User: The target is a blue (type 1) copper domain-containing protein from Hyphomicrobiales, possibly just one domain of it: MVVIDQIDRMFDRKAVAMEKGDTLRFTNRDEFLHQIYVETDGFSFDSDEQAPGEVIDVTFPRQGDYEVRCGIHPRMSLAVSVE

The starting binder is a nanobody: QVQLQESGGGLVQAGGSLRLSCAASGYTDILHIMGWYRQAPGKEREFVAAIKRSGFATYADSVKGRFTISRDNAKNTVYLQMNSLKPEDTAVYYCAAYDRYRGSISYWGQGTQVTVSS

Here is the predicted structure of the unmutated complex.
């Protein structure tokens, strides 16, 4: 399991690498809503609203490169490499 | 424009149960996610549970399996069923709601005290 913080309208890193079947845990350390959103070839995930302090877990089903965005703050982006 | 009112707090022995309620009033059409937070003396406020209009719920790890959040959308009311209470659950519990169109705007109740004695 890898933890990714959301704070100051940013993910705490620009990229992360992981193995197939590993979980990303997204925190919300801001005092406002975030949203975990992924739309990559054949995989879609939408957490809906994520409250301050709520965690959202995402497991990627296949090898590949994914982009995670915040659905509320569209400039926020995290590159995910699944091996 | 939104008011939240908590109820159901009190004193209970360890292992006991309490049910908290949070009624929302005013312009509630803007609300989607609602939740519970708690703050113990000398500690930061922490997330407990949240629920969306769909009924999808999430929990802090410390309360999973013991607490259940639910909601009645017709009454604009959210509930927190707290079972197997422990002394470390002692805190003021706050209801919170968030504006679904402007996620930076939040509404909070005044809090309800939960005290768990050993």
């Amino acid at each position: 399991m890898v933890v990714i913080d959301q704070i100051d309208r940013m993910f705490d890193r620009k990229a992360v690498a992981m193995e197939k079947g590993d979980t990303l845990r997204f925190t919300n350390r801001d005092e406002f809503l975030h949203q975990i959103y992924v739309e990559t070839d054949g995989f879609s995930f939408d957490s809906d609203e994520q409250a301050p302090g709520e965690v959202i877990d995402v497991t990627f089903p296949r090898q590949g490169d994914y982009e995670v965005r915040c659905g509320i703050h569209p400039r926020m982006s995290l590159a995910v490499s699944v091996e | 424009q939104v008011q939240l009112q908590e109820s159901g707090g009190g004193l209970v022995q360890a292992g006991g149960s309490l049910r908290l309620s949070c009624a929302a009033s005013g312009y509630t059409d803007i609300l989607h996610i609602m939740g519970w937070y708690r703050q113990a003396p000398g500690k930061e406020r922490e997330f407990v549970a949240a629920i969306k209009r769909s009924g999808f719920a999430t929990y802090a790890d410390s309360v999973k399996g013991r607490f259940t959040i639910s909601r009645d959308n017709a009454k604009n009311t959210v509930y927190l069923q707290m079972n197997s209470l422990k002394p470390e659950d002692t805190a003021v519990y706050y209801c919170a709601a968030y504006d679904r169109y402007r996620g930076s705007i939040s509404y909070w109740g005044q809090g309800t005290q939960v005290t768990v004695s050993s």

Where does it sit?

Reply: Each effect on binding is a judgement from how a structure predictor rates the interface, so structures and outcomes alike are computed, not measured. Numbering is sequential along each chain, with no antibody scheme.

The site centers on the target stretch from D48 to E54, which is acidic apart from Q50, A51, P52 and G53. Binder H32 and I33 in CDR1 meet target E49, while K52 and T58 in CDR2 pair with target E54. In CDR3, Y98 and G103 contact target L33. From the framework, Y37 and F47 cover target P52 to E54, and D61 forms a salt bridge with target R25.

User: The starting design is the incumbent, the best so far. What does K to R at position 52 do?

Reply: It is predicted to be neutral, so the incumbent stays. Like lysine, arginine forms a salt bridge with target E54 and a hydrogen bond to the target E49 backbone, though it packs less against E49. Either positive side chain seems to suit this acidic patch.

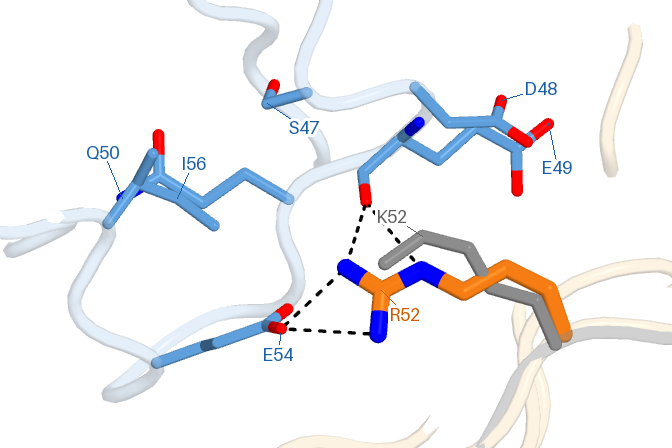
K to R at position 52 near target D48, E49 and E54, with the old side chain gray, the new one orange and target residues blue. Throughout, dashed lines are the polar contacts of just the one model drawn; only those that persist from model to model count as bonds in the text.

User: What about K to R at position 52, R to I at position 100 and S to H at position 104?

Reply: This variant underperforms in silico and is dropped. Binder I100 packs against target L33 and E49, and H104 only grazes target F32, as serine does. Binder H32 loses its hydrogen bond to target D48. Since R52 is neutral alone, suspicion falls on the CDR3 edits, perhaps the removal of positive charge near target E49.

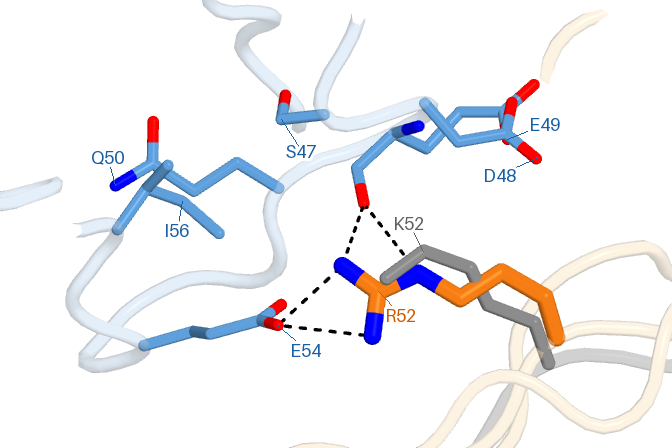
K to R at position 52, with target S47, D48, E49 and E54.

User: And Y to I at position 98?

Reply: That is predicted to be tolerated, without displacing the incumbent. Isoleucine keeps the tyrosine's contact with target L33 but gives up target P52, and binder K52 gains a salt bridge to target D48. The aromatic ring appears dispensable.

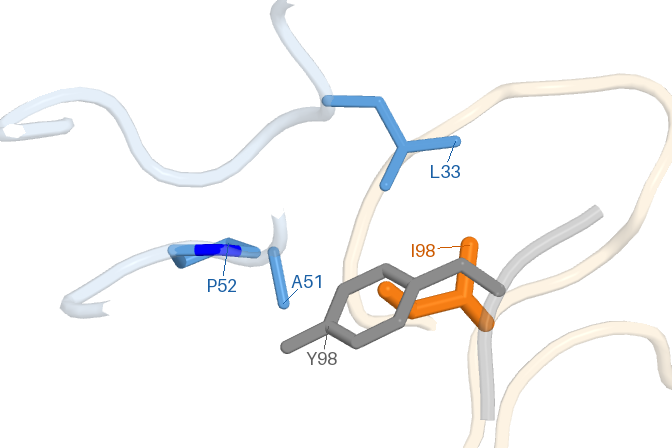
Y to I at position 98, with target L33, A51 and P52.

User: Next are D to F at position 29, T to V at position 58 and G to R at position 103.

Reply: The variant is far less likely to bind, by the model, and is discarded. It has no reliable placement, so its contacts cannot be read. Valine lacks the hydroxyl with which binder T58 hydrogen-bonds to target E54, a possible cost. Binder D29 has no consistent contact to lose, while G103 lies against target L33.

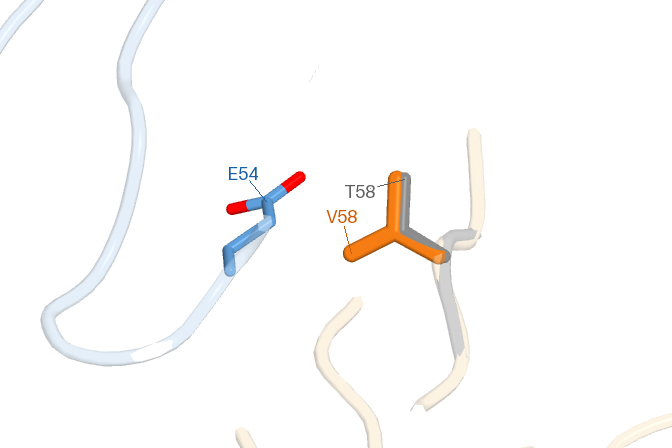
T to V at position 58, overlaid on the incumbent's pose, with target E54.

User: How about Y to R at position 98, D to E at position 99 and R to P at position 100?

Reply: Together they are predicted to be severely damaging, and the incumbent stands. No convincing complex emerges. Arginine puts a charge where binder Y98 meets the nonpolar target L33 and P52, and proline may reshape CDR3, but these effects cannot be separated.

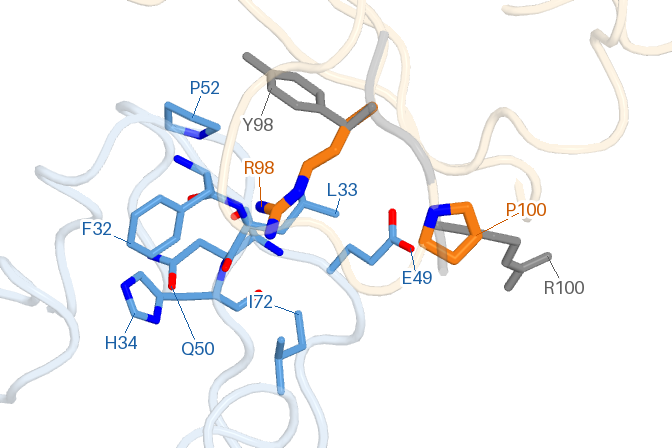
Y to R at position 98 and R to P at position 100, overlaid on the incumbent's pose, with target L33, E49 and P52.

User: What happens with A to V at position 50?

Reply: The predicted effect is neutral, and alanine stays. This CDR2 residue only brushes target E54, and valine adds just a light touch on target A51, apparently too little to matter.

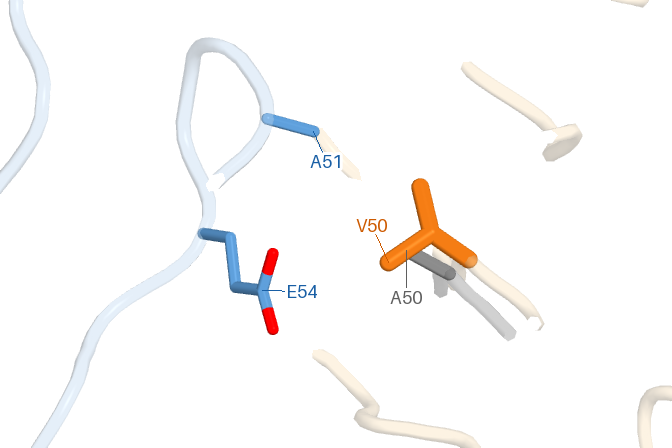
A to V at position 50, with target A51 and E54.

User: Consider H to S at position 32, T to V at position 58 and G to R at position 103.

Reply: This is expected to be a much weaker binder and is set aside. Its position on the target is uncertain. Serine may be too short to replace binder H32 against target D48 and E49. V58 and R103 also recur from an earlier poor variant, though neither is isolated.

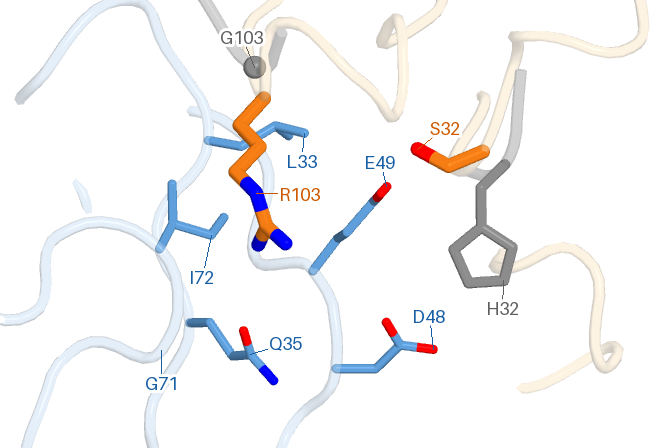
G to R at position 103 and H to S at position 32, overlaid on the incumbent's pose, with target L33, D48, E49 and I72.

User: And I to W at position 33, D to Y at position 99 and G to I at position 103?

Reply: The set is predicted to be strongly deleterious, so none is kept. The model finds no dependable pose. Each edit adds bulk, including where binder I33 rests on target E49 and A51, so crowding is plausible but unproven.

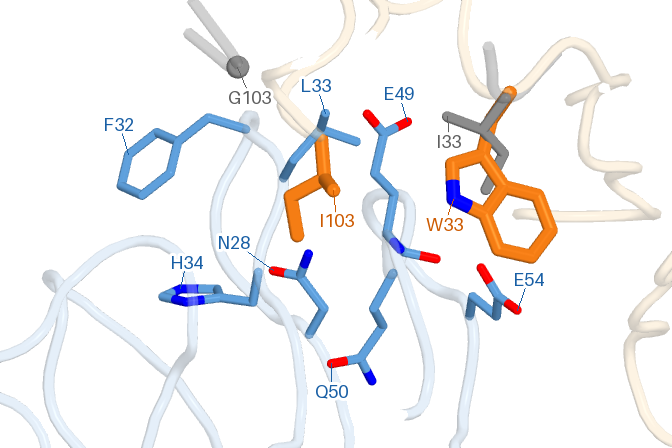
I to W at position 33 and G to I at position 103, overlaid on the incumbent's pose, with target F32, L33 and E49.

User: What does G to P at position 103 do?

Reply: It outperforms in silico and becomes the incumbent. Proline preserves the backbone-to-backbone hydrogen bond with target L33, and its ring adds packing on target L33 and I72. That nonpolar contact, or a stiffer CDR3, seems to outweigh the lost salt bridge between binder K52 and target E54.

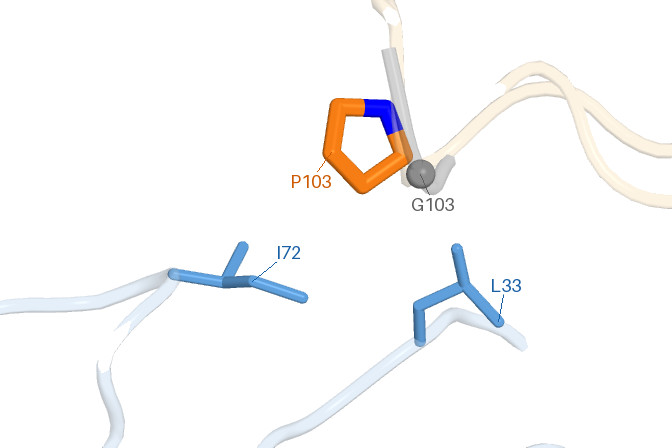
G to P at position 103, with target L33 and I72.

User: From there, what about R to N at position 100?

Reply: A weaker binder is expected, so arginine stays. Both residues only skim target E49, but nearby the binder I33 backbone loses a hydrogen bond to E49, and binder H32 switches from target D48 to E49. Positive charge may help near these acids even without close contact.

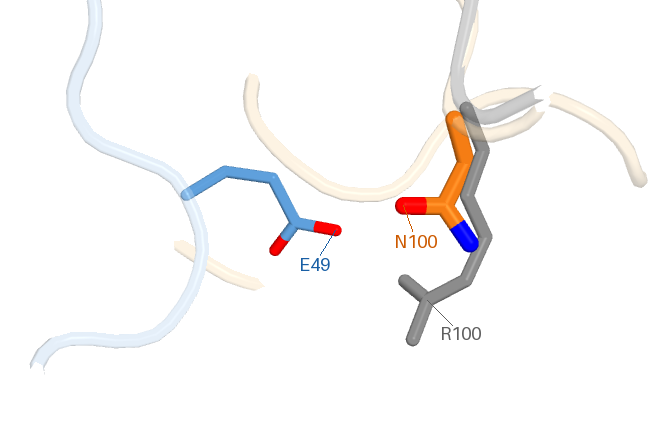
R to N at position 100, with target E49.

User: And D to E at position 99?

Reply: This edit is predicted to be deleterious and is not retained. The light contact moves from target L33 to E49, and the pose shifts. Binder H32 loses its hold on target D48 and E49. The longer side chain may bring negative charge too near the acidic loop.

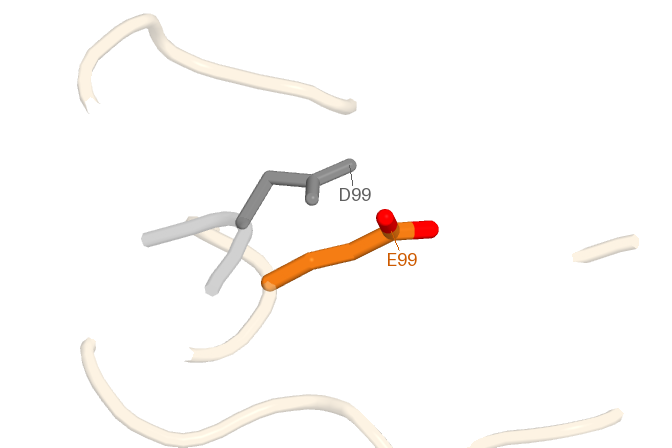
D to E at position 99, with no target residue close enough to draw.

User: Take T to V at position 58, P to Q at position 103 and S to L at position 104.

Reply: The variant underperforms badly in silico, leaving the incumbent in place. It lacks a trustworthy pose. The edits remove the hydroxyl that bonds to target E54 and the ring that packs on target L33 and I72, and add bulk beside target F32. Any of these could contribute.

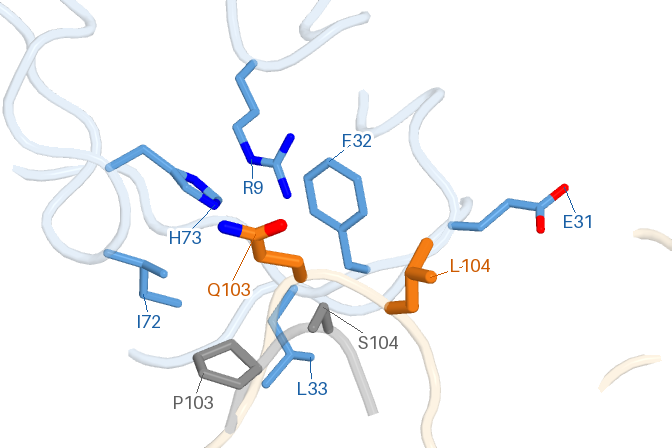
P to Q at position 103 and S to L at position 104, overlaid on the incumbent's pose, with target F32, L33 and I72.

User: What about I to F at position 33, D to Y at position 99 and S to D at position 104?

Reply: By the model, binding becomes much less likely, and the set is rejected. With no settled pose, the cause is open. Phenylalanine may fit poorly where binder I33 meets target E49 and A51, tyrosine enlarges a residue that just grazes target L33, and aspartate puts charge by target F32.

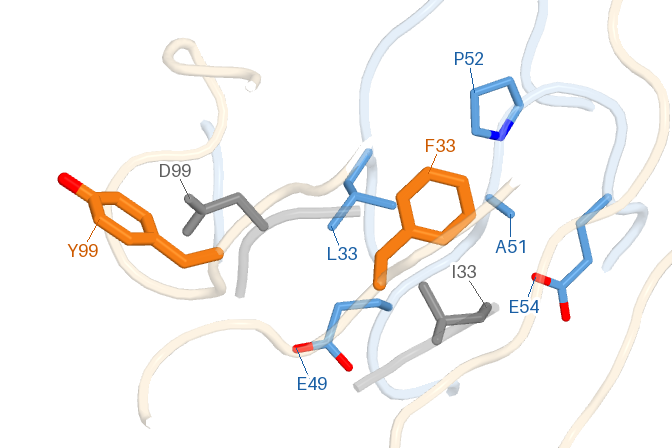
I to F at position 33 and D to Y at position 99, with target L33, E49 and A51.

User: How do T to N at position 58, Y to A at position 98 and P to S at position 103 fare?

Reply: They are predicted to be advantageous, and all pass into the new incumbent. Binder N58 keeps the hydrogen bond to target E54 and adds another to the target V55 backbone. A98 and S103 give up packing around target L33, but the backbone bond at position 103 survives. Binder K52 regains its salt bridge with target E54, and S104 settles against target F32. Better polar pairing may offset the lost packing, though no edit can take sole credit.

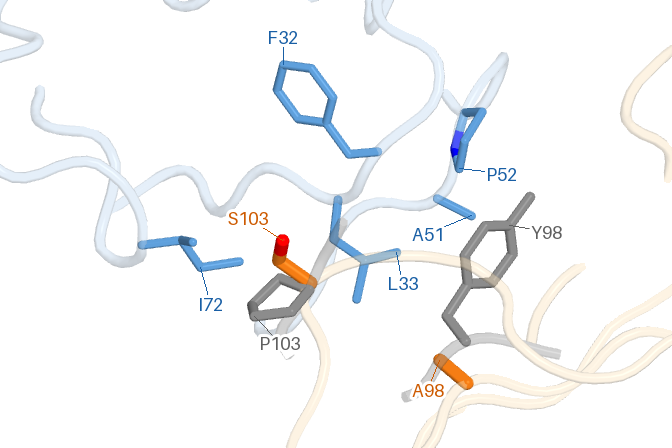
P to S at position 103 and Y to A at position 98, with target L33, P52 and I72.

User: Next are H to Y at position 32, I to V at position 33 and K to R at position 52.

Reply: This variant is expected to be a weaker binder, so the incumbent holds. Binder Y32 and V33 still pack on target E49, and R52 reproduces the lysine's contacts. The histidine's hydrogen bond to target E49 is gone, which may explain the decline, although the smaller valine could matter too.

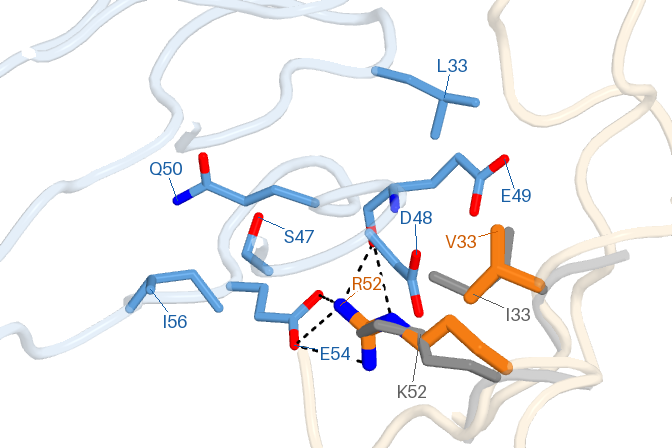
K to R at position 52 and I to V at position 33, with target D48, E49 and E54.

User: And K to R at position 52, F to W at position 56 and S to Y at position 104?

Reply: The combination is predicted to be beneficial and takes over as incumbent. Binder F56 has no lasting contact, whereas the larger W56 packs on target S47 and I56. R52 keeps the salt bridge with target E54 and adds a hydrogen bond to the target S47 backbone. Y104 packs on target F32, as serine does. The broader CDR2 contact is a plausible reason, but the edits are not separated here.

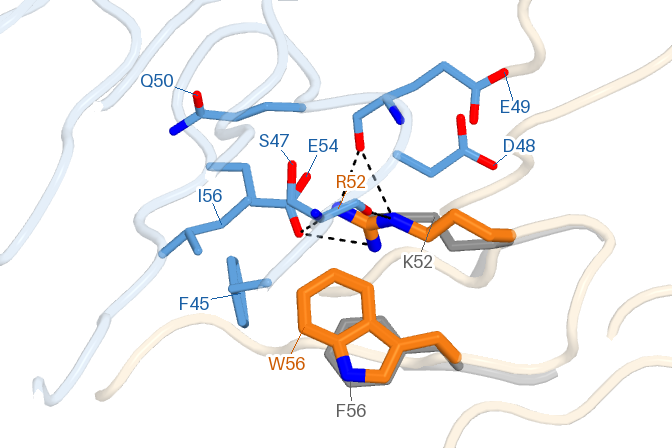
K to R at position 52 and F to W at position 56, with target S47, E49, E54 and I56.

User: What does S to N at position 103 do?

Reply: It is predicted to be tolerated, with no clear gain, so serine remains. Asparagine keeps the backbone bond to target L33 and also packs on target I72. Reaching I72 does not seem sufficient in itself.

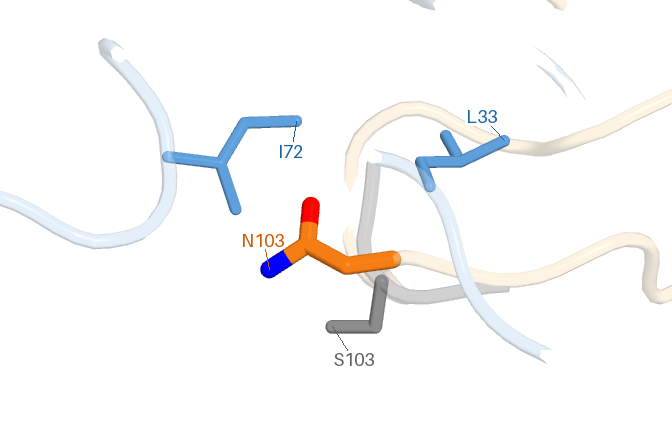
S to N at position 103, with target L33 and I72.

User: What about I to W at position 33, N to V at position 58 and S to R at position 103?

Reply: The variant underperforms in silico and is not adopted. Binder W33 gains a hydrogen bond to target E54, and R103 gains one to the target I72 backbone. However, V58 only packs on target E54 and I56, losing the asparagine's bonds to target E54 and V55, and binder H32 loses its bond to target E49. Those losses may outweigh the additions.

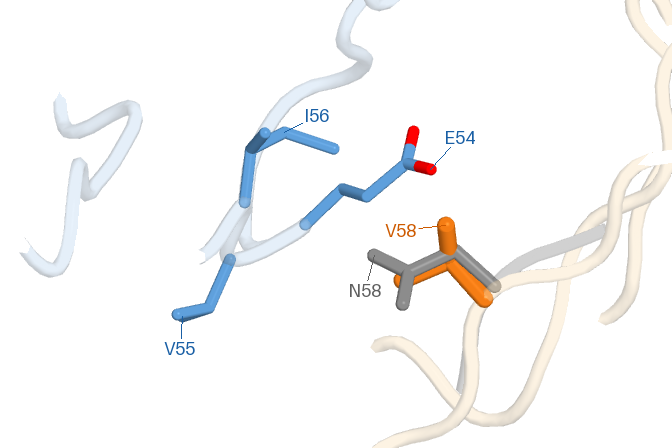
N to V at position 58, with target E54, V55 and I56.

User: And S to R at position 106?

Reply: The edit is predicted to be neutral, and the incumbent is unchanged. Neither residue makes sustained contact from this end of CDR3, so the added charge appears to find no partner.

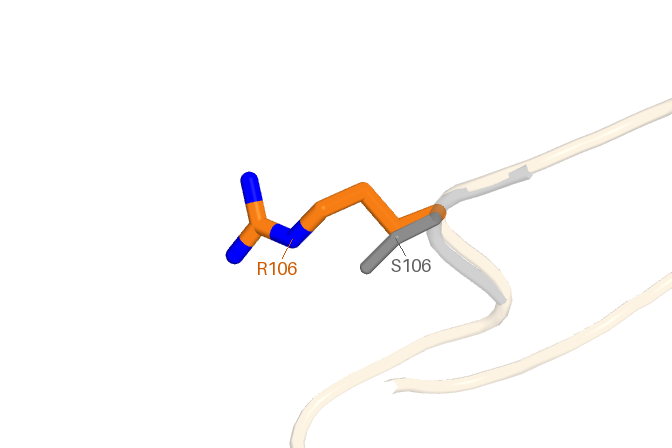
S to R at position 106, with no target residue close enough to draw.

User: Which design is best overall, and what does this target want?

Reply: The best carries R52, W56, N58, A98, S103 and Y104. It has a confidently modelled interface and is expected to be a much stronger binder than the start: QVQLQESGGGLVQAGGSLRLSCAASGYTDILHIMGWYRQAPGKEREFVAAIRRSGWANYADSVKGRFTISRDNAKNTVYLQMNSLKPEDTAVYYCAAADRYRSYISYWGQGTQVTVSS

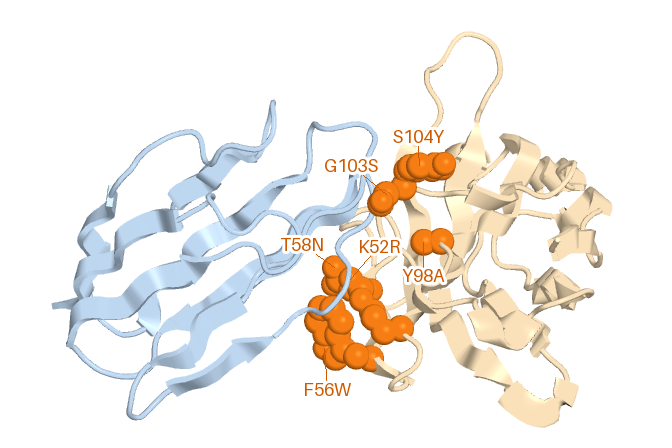
The whole final complex, with the target pale blue, the binder pale orange and side chains that differ from the start as orange spheres.

The predictions favor positive charge and hydrogen bonding along the target's acidic stretch. That means lysine or arginine at binder position 52, histidine at 32, and a polar side chain such as asparagine at 58 for target E54 and V55. In the best design, the unedited binder R102 also forms salt bridges with target D48 and E49, while D61 pairs with target R25.

Packing surrounds these bonds: binder I33 on target E49, W56 on target S47 and I56, Y104 on target F32, and Y37, F47 and I105 around target P52. Binder position 103 supplies a backbone bond to target L33 and accepts proline, serine or asparagine, while position 98 needs no aromatic ring.

The predictions argue against lengthening binder D99 to glutamate or swapping R100 for asparagine. They also disfavor valine at 58, aromatics at 33 and replacing H32, though that evidence comes only from combined edits.